A lone tyrosine, set in a strand among isoleucines, leucines and arginines, marks the binding site on a bacterial PemK-like protein, for which this 91-residue minibinder was designed. All structures and all effects on binding described here came from a prediction model, and none was measured.

The target sequence was: MTISQSQRRPALVIATLEGDDVILCQITSKTIKDNYSISIDDRDFETGSLKQPSNIRPNRLFTADSHIILYRIGNLTKIKINAIIGKVIEIIRK

The binder began as: MDKKLKELFAAFLRAAANAYAMEVKDGKGKKPLPPGVSIVMIEDDPNKKELDNPKAIRKALAKLAKAAIKKGGPKYKPYLEEFLKELKKED

Predicted complex (target, then binder):
Amino acid sequence: MTISQSQRRPALVIATLEGDDVILCQITSKTIKDNYSISIDDRDFETGSLKQPSNIRPNRLFTADSHIILYRIGNLTKIKINAIIGKVIEIIRK
Amino acid sequence: MDKKLKELFAAFLRAAANAYAMEVKDGKGKKPLPPGVSIVMIEDDPNKKELDNPKAIRKALAKLAKAAIKKGGPKYKPYLEEFLKELKKED
């Protein structure tokens, strides 16, 4: 698989349904200093990988049309998914 | 941490994945969407909408929960309705 588009980037799908907007969460390789960032590396993947250690940002959610999803990179472990869900819940209870 | 809301959130994610799987099984899906929570490659979308406060996030989740009720059959409907009720409590 070849990725050559300058405007392509990884993201975490929180929820998606056919024909509806998707809810996505920002991923960045930049250092993040806040109480919500969750680090991921190759050990956190059940399948797939990213090219470098990254940070999931549960406080940077967005919606978009499902057409922006090009392909699946991989799946995280259940433990990491549960940690991310926990941070989203902390945010929505505010 | 509200244990009930966490369990309902998890049920919501399973319900959405089930609704998607039912659409693919029936031949209705037109493009590969990831089942459930996954890491994906995306293209920039100028129409994306940042969810920058708790109410905006709850509204987006409620919209998808309602869609999952409509598309997913009766199996998950009671769980999705309870999830919607909990989301409205926070408004």
């Amino acid at each position: 698989m070849t990725i050559s588009q300058s405007q392509r980037r990884p993201a975490l799908v929180i929820a998606t349904l056919e024909g509806d907007d998707v809810i996505l969460c920002q991923i960045t390789s930049k250092t993040i200093k806040d109480n919500y960032s969750i680090s991921i590396d190759d050990r956190d993947f059940e399948t797939g990988s990213l090219k470098q250690p990254s940070n999931i940002r549960p406080n940077r959610l967005f919606t978009a049309d499902s057409h922006i999803i090009l392909y699946r990179i991989g799946n995280l472990t259940k433990i990491k998914i549960n940690a991310i869900i926990g941070k989203v819940i902390e945010i929505i209870r505010k | 941490m509200d244990k009930k809301l966490k369990e309902l959130f998890a049920a919501f994610l399973r319900a959405a994945a089930n609704a998607y799987a039912m659409e693919v099984k029936d031949g209705k899906g037109k493009k590969p969407l990831p089942p459930g929570v996954s890491i994906v490659m995306i293209e920039d979308d100028p129409n994306k909408k940042e969810l920058d406060n708790p109410k905006a996030i709850r509204k987006a989740l409620a919209k998808l929960a309602k869609a999952a009720i409509k598309k997913g059959g009766p199996k998950y409907k009671p769980y999705l309705e309870e999830f919607l009720k909990e989301l409205k409590k926070e408004d």

The binder threaded its single strand between two stretches of the target, hydrogen bonding to Arg9, Ala11 and Val13 on one side and to the Ile68–Gly74 segment, which includes that tyrosine, Tyr71, on the other. Its first two helices leaned against the target's C-terminal helix. In each trial a script mutated the incumbent, the best design so far. Mutated residues always belong to the binder, and the partners named for them belong to the target.

The first trial was I42F/L51N. Ile42, on the strand, nestled among Arg9, Ala11, Phe62, Ile68 and Ile69, while Leu51, in the following loop, lay against Leu61, Phe62 and Thr63 and made a backbone hydrogen bond to Leu61. What the pair produced was much weaker predicted binding. Phe42 exchanged Ile69 for Pro10 and Leu24, and Asn51 lost the backbone bond and only grazed the surface. A polar amide probably suited that greasy patch poorly, though the bulky ring may have shared the blame.

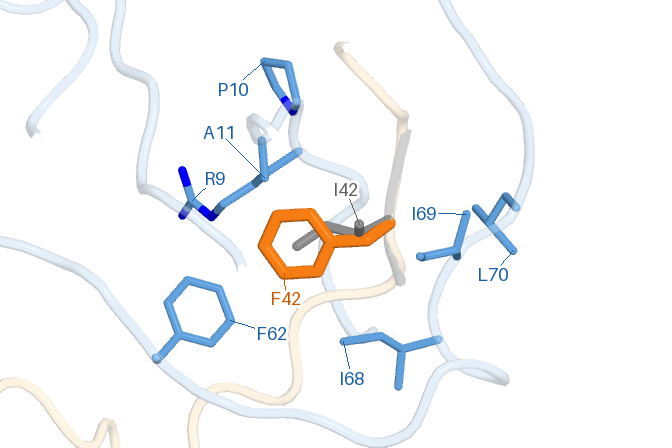
I42F beside the target's Arg9, Ala11, Phe62 and Ile68, with the old side chain in gray, the new one in orange and target residues in blue. Here and below, any dashes link polar atoms that lie close in one sampled model; the discussion ignores those that don't recur across predictions.

Trial 2 was P34E/E43D/K63V. Pro34 had rested on Ile69 and Arg72, Glu43 on Leu70 at the strand's end, and Lys63, in the second helix, had formed a salt bridge with Asp21. The model expected binding to hold. Glu34 hydrogen bonded to Asn75, Asp43 added a bond to Ser6, and Val63 let go of the target. Either the salt bridge was worth little or the new bonds made up for it.

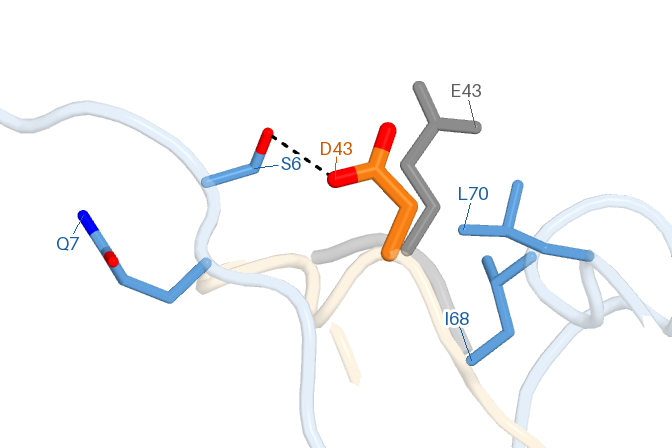
E43D, shown with the target's Ser6, Gln7, Ile68 and Leu70.

Trial 3 brought S38F/D45S. Ser38 had paired through its backbone with Val13 and touched Arg72, and Asp45, just past the strand, had touched Ile68. The computed outcome was essentially no change. Phe38 kept the pairing and laid its ring on Val13, while Ser45 made no lasting contact. The backbone seemed to matter more at position 38 than the side chain.

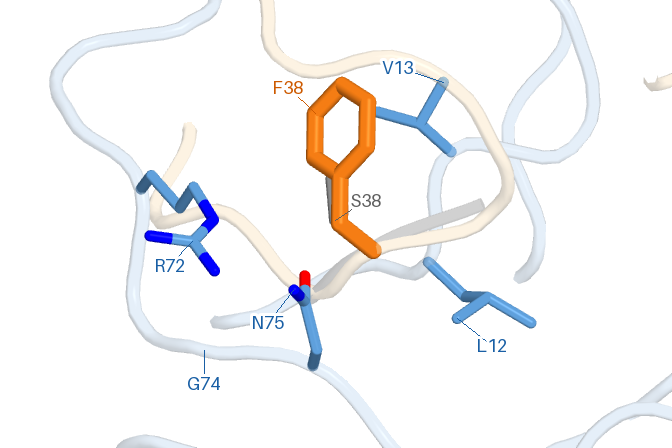
S38F near the target's Val13, Arg72 and Asn75.

Trial 4, E43R/L51G/R58E, replaced Glu43 beside Leu70, Leu51 on the Phe62 patch, and Arg58, which reached from the second helix to the backbone of Ile92. In this variant the modelled interaction was greatly weakened. Arg43 sat close to the like charge of Arg8, Gly51 had no side chain to cover the patch, and Glu58 lost Ile92. Any of these could have been costly.

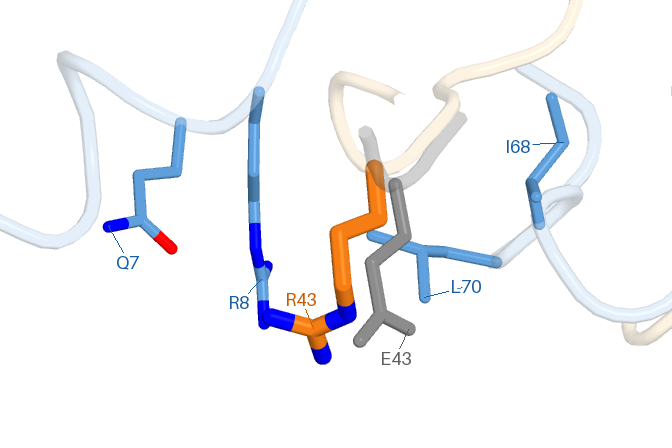
E43R with the target's Arg8, Ile68 and Leu70.

In trial 5, D2T/I39E, Asp2 gave up a salt bridge with Arg93, and the strand's Ile39 vacated a hydrophobic pocket formed by Ile27, Phe45, Leu50, Ile73 and Leu76. The mutations appeared inconsequential for predicted binding. Thr2 hydrogen bonded to Arg93, and Glu39 retained the backbone bonds to Ile73 and Gly74 and part of the packing. Those bonds may explain why an acid was tolerated in so unlikely a place.

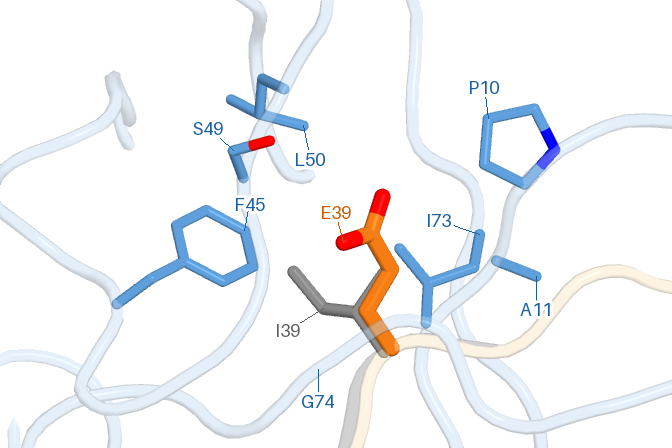
I39E among the target's Phe45, Leu50, Ile73 and Gly74.

Trial 6 was K49R/K63R/L64S. Lys49 had a backbone bond to Thr63, Lys63 its salt bridge with Asp21, and Leu64, in the second helix, lay against Ala15 and Ile23. What these mutations produced was tighter predicted binding, and the variant became the incumbent. Arg49 kept the backbone bond, Arg63 settled against Leu17, and Ser64 hydrogen bonded to the backbone of Thr16. The binder's Ala67 also reached Glu18, and its Val37 paired with Val13. A small polar residue may have let the helix fit this edge better, but no mutation could be credited alone.

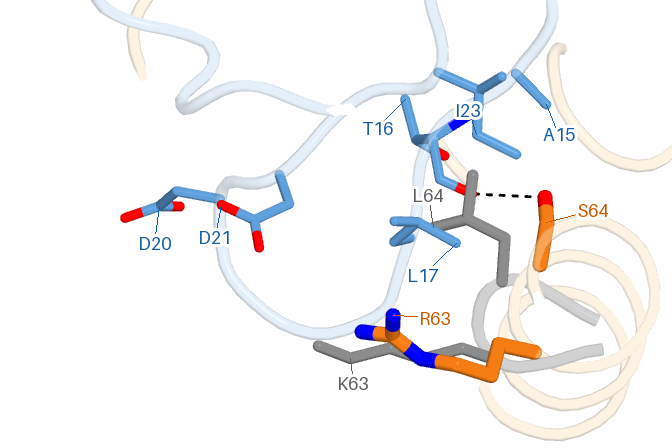
L64S and K63R beside the target's Ala15, Thr16, Leu17, Asp21 and Ile23.

Trial 7 applied L33K/E43S/L51F to this new incumbent, in which the loop residue Leu33 touched Ser66, Glu43 touched Ile68 and Leu70, and Leu51 occupied its usual patch. The model expected binding to fall, and the incumbent stayed. Lys33 disengaged and Ser43 lost its packing against Ile68, whereas Phe51 kept all the leucine's partners and added Ile23. The ring may have fitted less snugly, or the losses elsewhere may have been responsible.

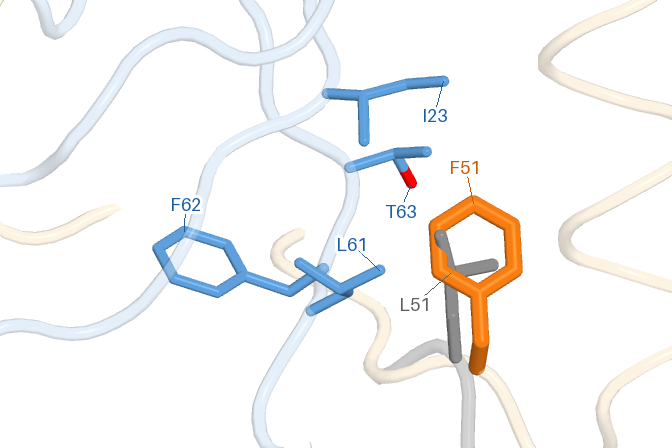
L51F with the target's Ile23, Leu61, Phe62 and Thr63.

Trial 8 was I39V/L51N/A67N, altering Ile39 in its pocket, Leu51 over Phe62 and Ala67 next to Glu18. The predicted outcome was a decline. Val39 preserved the isoleucine's contacts, but Asn67 merely brushed Glu18, and Asn51 again lost the backbone bond and most of the packing. That repeated loss made position 51 the likeliest cause.

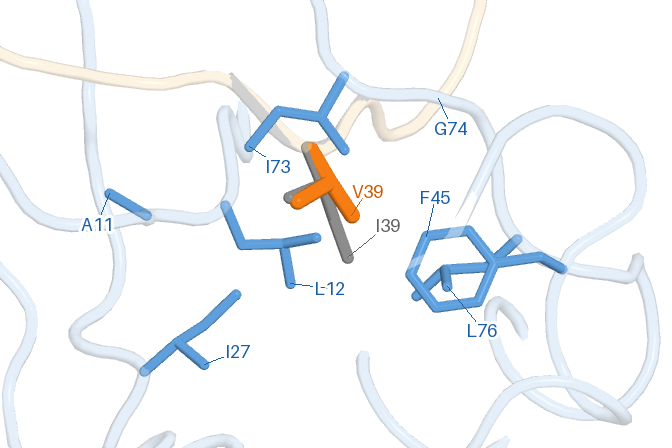
I39V with the target's Ile27, Phe45, Ile73 and Leu76.

Trial 9, P35S/I39E/E50M, changed a loop proline with no persistent partner, the pocket residue Ile39, and Glu50, which formed a salt bridge with Arg60. In this variant the computed interaction was preserved, although the pose changed. The strand slid by two residues, bringing Glu39 beside Arg8, Arg9 and Tyr71, where the binder's Met41 had been. Ser35 skimmed Arg72, and Met50 lay against Arg60 and Phe62. The slip plausibly spared the acid a hydrophobic burial.

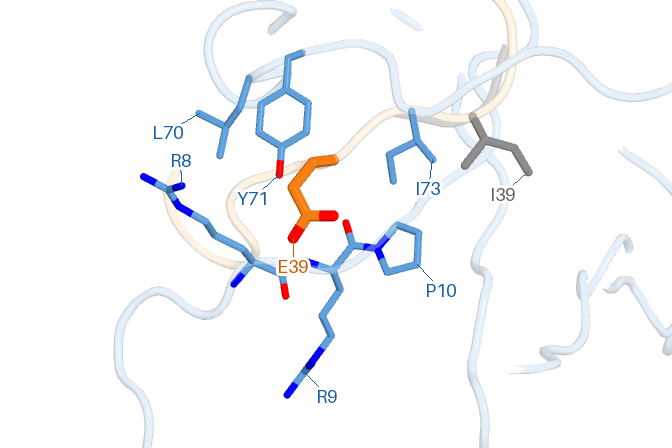
I39E near the target's Arg8, Arg9, Tyr71 and Ile73, with the old binder laid onto the new pose.

Trial 10 was V37L/E43D. Val37, just before the strand, had paired with Val13 and touched Ile81, and Glu43 had bordered Ile68 and Leu70. The pair appeared to make no real difference to modelled binding. Leu37 kept Ile81 but lost the pairing, and Asp43 again found Ser6. Both ends of the strand seemed to accept conservative changes.

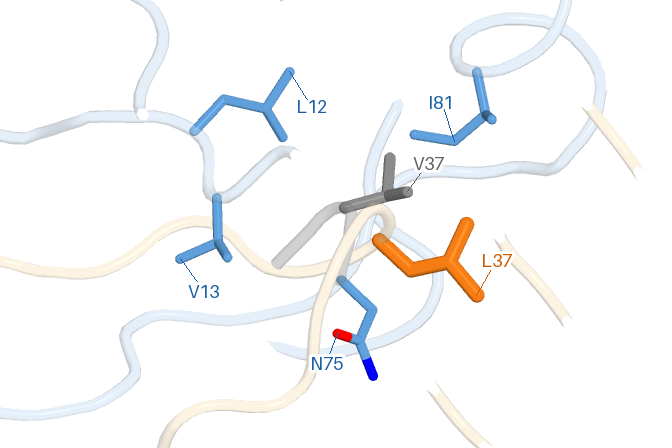
V37L beside the target's Leu12, Val13 and Ile81.

Trial 11, I42V/L51R/A67L, involved both residues flanking the target's Phe62, Ile42 and Leu51, along with Ala67 at Glu18. It produced far weaker predicted binding. The shorter Val42 no longer reached Phe62, Arg51 lost the backbone bond and made only glancing contact, and Leu67 turned to Leu17. The binder's Lys48 and Arg49 also came away from Phe62 and Thr63. Uncovering the phenylalanine from several sides probably accounted for much of the drop.

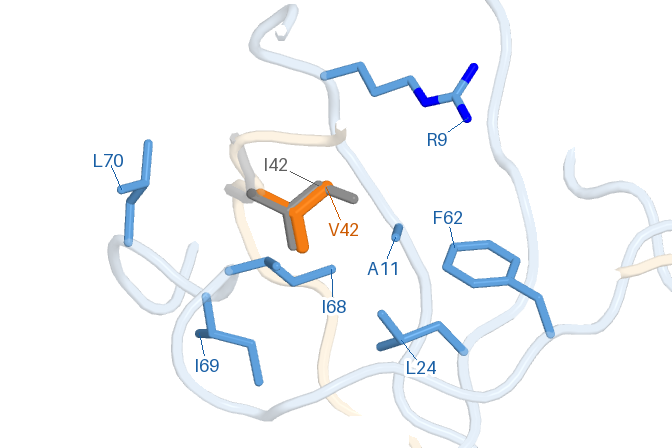
I42V with the target's Arg9, Ala11, Phe62, Ile68 and Ile69.

Trial 12 was F9L/F12I/E90M. In the first helix, Phe9 had covered Ile85, Val88 and Ile89 and Phe12 had touched Ala15; in the third, Glu90 had formed a salt bridge with Arg93. The model expected binding to stay level. Leu9 kept the same partners, Ile12 withdrew, and Met90 lay along Ile92 and Arg93. An aliphatic side chain apparently served this hydrophobic face about as well as a ring.

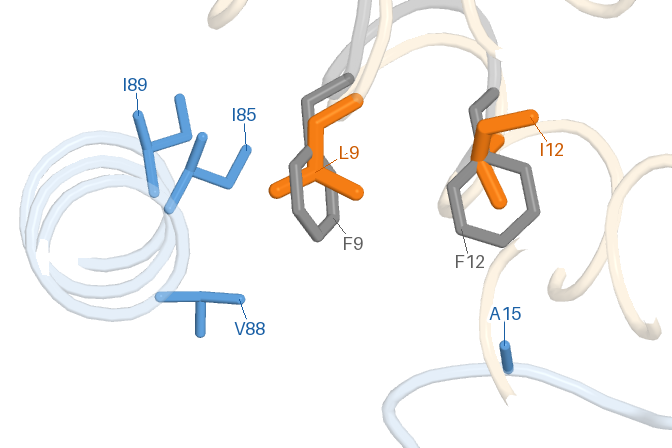
F9L and F12I with the target's Ala15, Ile85, Val88 and Ile89.

Trial 13 made the mutations K30R/L51Y, at a loop lysine bridged to Asp20 and the leucine covering Leu61, Phe62 and Thr63. The computed outcome was a decline. Arg30 lost the bridge, while Tyr51 kept the backbone bond and hydrogen bonded to Thr63 instead of packing against it. Since the bridge had also vanished in trial 12 without evident cost, the tyrosine was the stronger suspect.

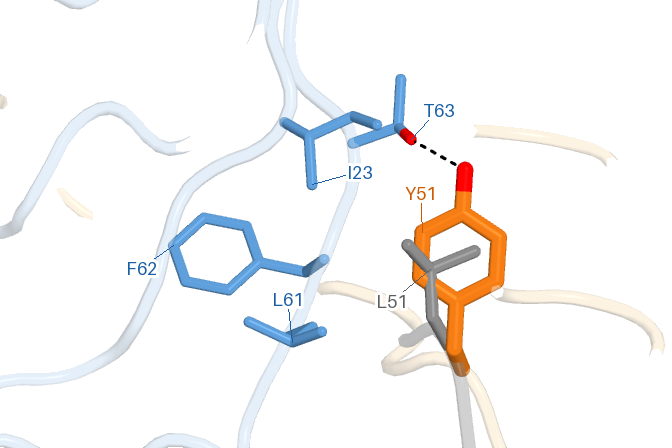
L51Y beside the target's Leu61, Phe62 and Thr63.

Trial 14, D45S/R63N, replaced Asp45 next to Ile68 and Arg63 next to Leu17. In this variant the predicted interaction was maintained. Both new residues only brushed their old partners, suggesting that these peripheral contacts contributed little.

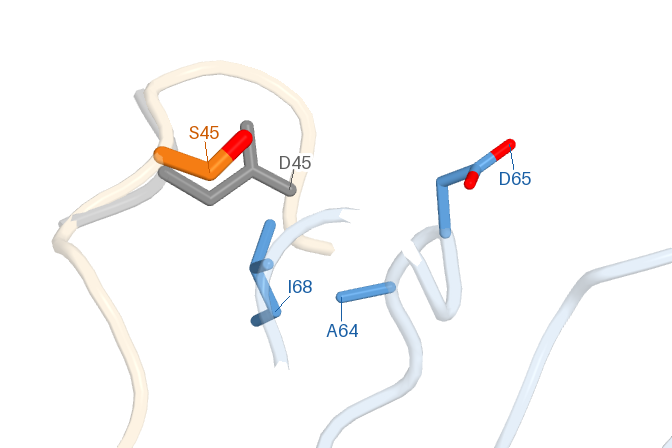
D45S near the target's Ala64, Asp65 and Ile68.

Trial 15 was L13F/E50K/P54I. Leu13, in the first helix, had touched Ile14 and Ile85, Glu50 had paired with Arg60, and Pro54, early in the second helix, had met Ile92 and Lys94. The combination appeared detrimental to modelled binding. Phe13 kept its partners and Ile54 contacted Ile91 and Ile92, but Lys50 moved to Asp21 and took up a backbone bond with Thr63. Reversing the charge beside Arg60 may have displaced the loop.

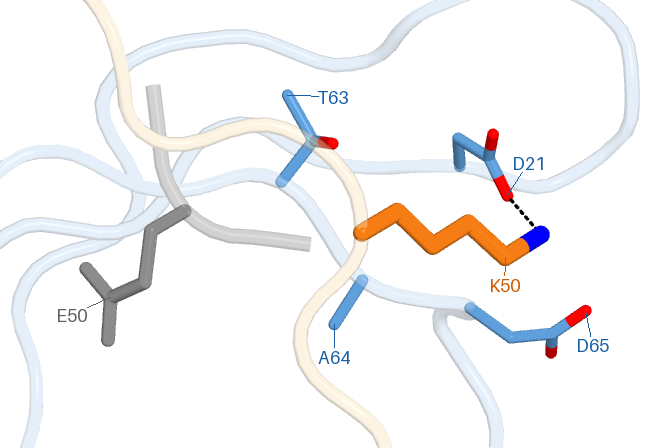
E50K with the target's Asp21, Thr63 and Ala64, the old binder being laid onto the new pose.

Trial 16 combined F9L/S38Y/I39E. Phe9 had sat against the C-terminal helix, Ser38 had hydrogen bonded to Val13 and Asn75, and Ile39 had filled its pocket. What this produced was weaker predicted binding. Leu9 held its contacts, but the strand slipped again, pairing Tyr38 with Ala11 and Glu39 with Leu70 and Tyr71. A similar slip had been tolerated in trial 9, so the contacts did not fully explain the loss.

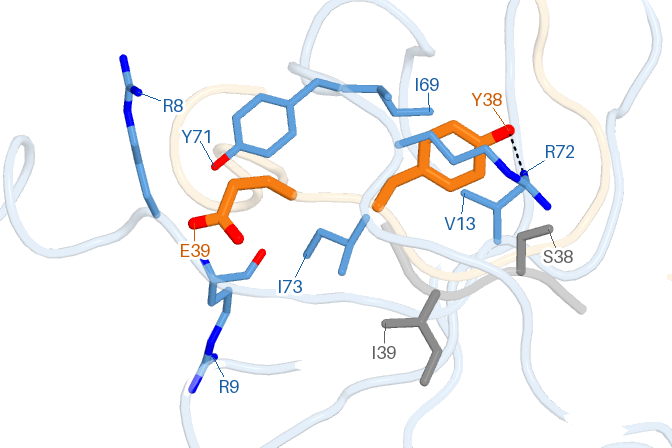
I39E and S38Y near the target's Arg8, Arg9, Val13, Tyr71 and Arg72, with the old binder laid onto the new pose.

Trial 17 was A16N/M41K. Ala16, in the first helix, had scarcely reached Thr16, and Met41 had stretched from the strand across Arg8, Arg9, Pro10, Tyr71 and Ile73. The model expected binding to rise, and this variant took over as incumbent. Asn16 touched Ala15 and hydrogen bonded to both the backbone and side chain of Thr16. Lys41 kept the strand pairing and all the packing except Pro10, its long aliphatic stem presumably standing in for methionine. The asparagine's new bonds were the more obvious explanation, though neither mutation was tested separately.

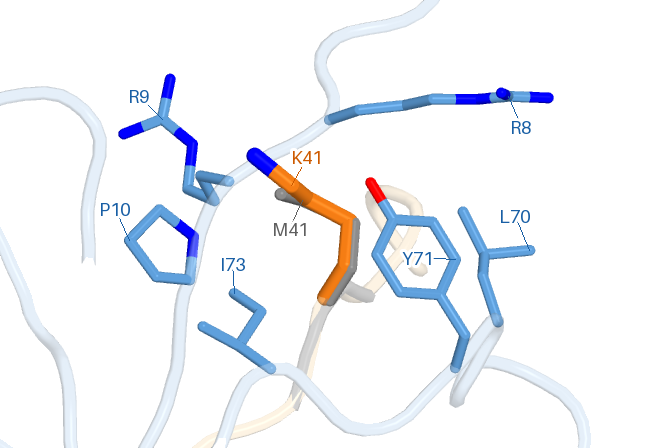
M41K among the target's Arg8, Arg9, Pro10, Tyr71 and Ile73.

Trial 18 introduced L51F/E90Q, changing Leu51 on the Phe62 patch and Glu90 opposite Arg93. The predicted outcome was a decline. Gln90 lost the salt bridge, while Phe51 retained the leucine's contacts. That bridge had been expendable in trial 12, so the ring was again suspect, perhaps because it was too bulky to sit comfortably.

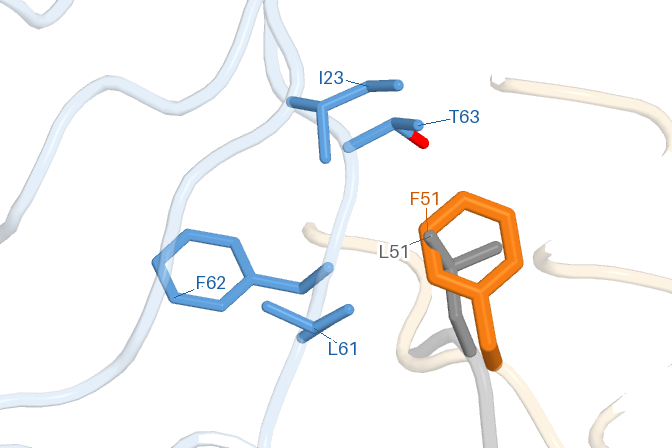
L51F against the target's Leu61, Phe62 and Thr63.

The best design was therefore that of trial 17, carrying A16N/M41K/K49R/K63R/L64S. It had a confidently modelled interface and was predicted to bind far better than the starting design.

Its sequence was: MDKKLKELFAAFLRANANAYAMEVKDGKGKKPLPPGVSIVKIEDDPNKRELDNPKAIRKALARSAKAAIKKGGPKYKPYLEEFLKELKKED

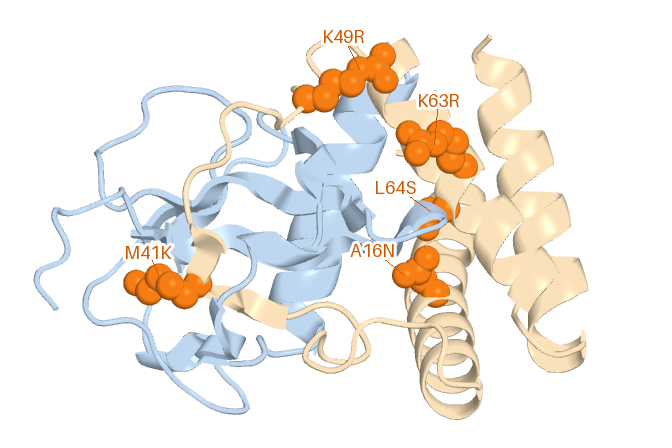
The whole final complex, with the target in pale blue, the binder in pale orange and side chains that differ from the start as orange spheres.

Against this target, the predictions favored a binder strand, residues 38 to 43, paired along both edges, with hydrophobic cover for the target's Phe62. Leucine at binder position 51 was the clearest preference: every variant with a polar, charged, aromatic or glycine replacement fared worse, although each carried other mutations. Isoleucine looked safest at 42, with the caveat that its replacements always accompanied a change at 51. Isoleucine at 39 kept the strand in register, whereas glutamate could shift it and never brought a gain. A long side chain suited 41, and an aromatic or aliphatic one at 9 covered the target's C-terminal helix.

The predicted gains coincided with compact polar side chains, the binder's Asn16 and Ser64, hydrogen bonding to the target's Thr16, while the binder's peripheral salt bridges from positions 2, 30, 63 and 90 seemed negotiable. Besides disturbing Leu51, the changes to avoid, on the more tentative evidence of combined mutations, were positive charges at binder position 43, near the target's Arg8, and at 50, near its Arg60.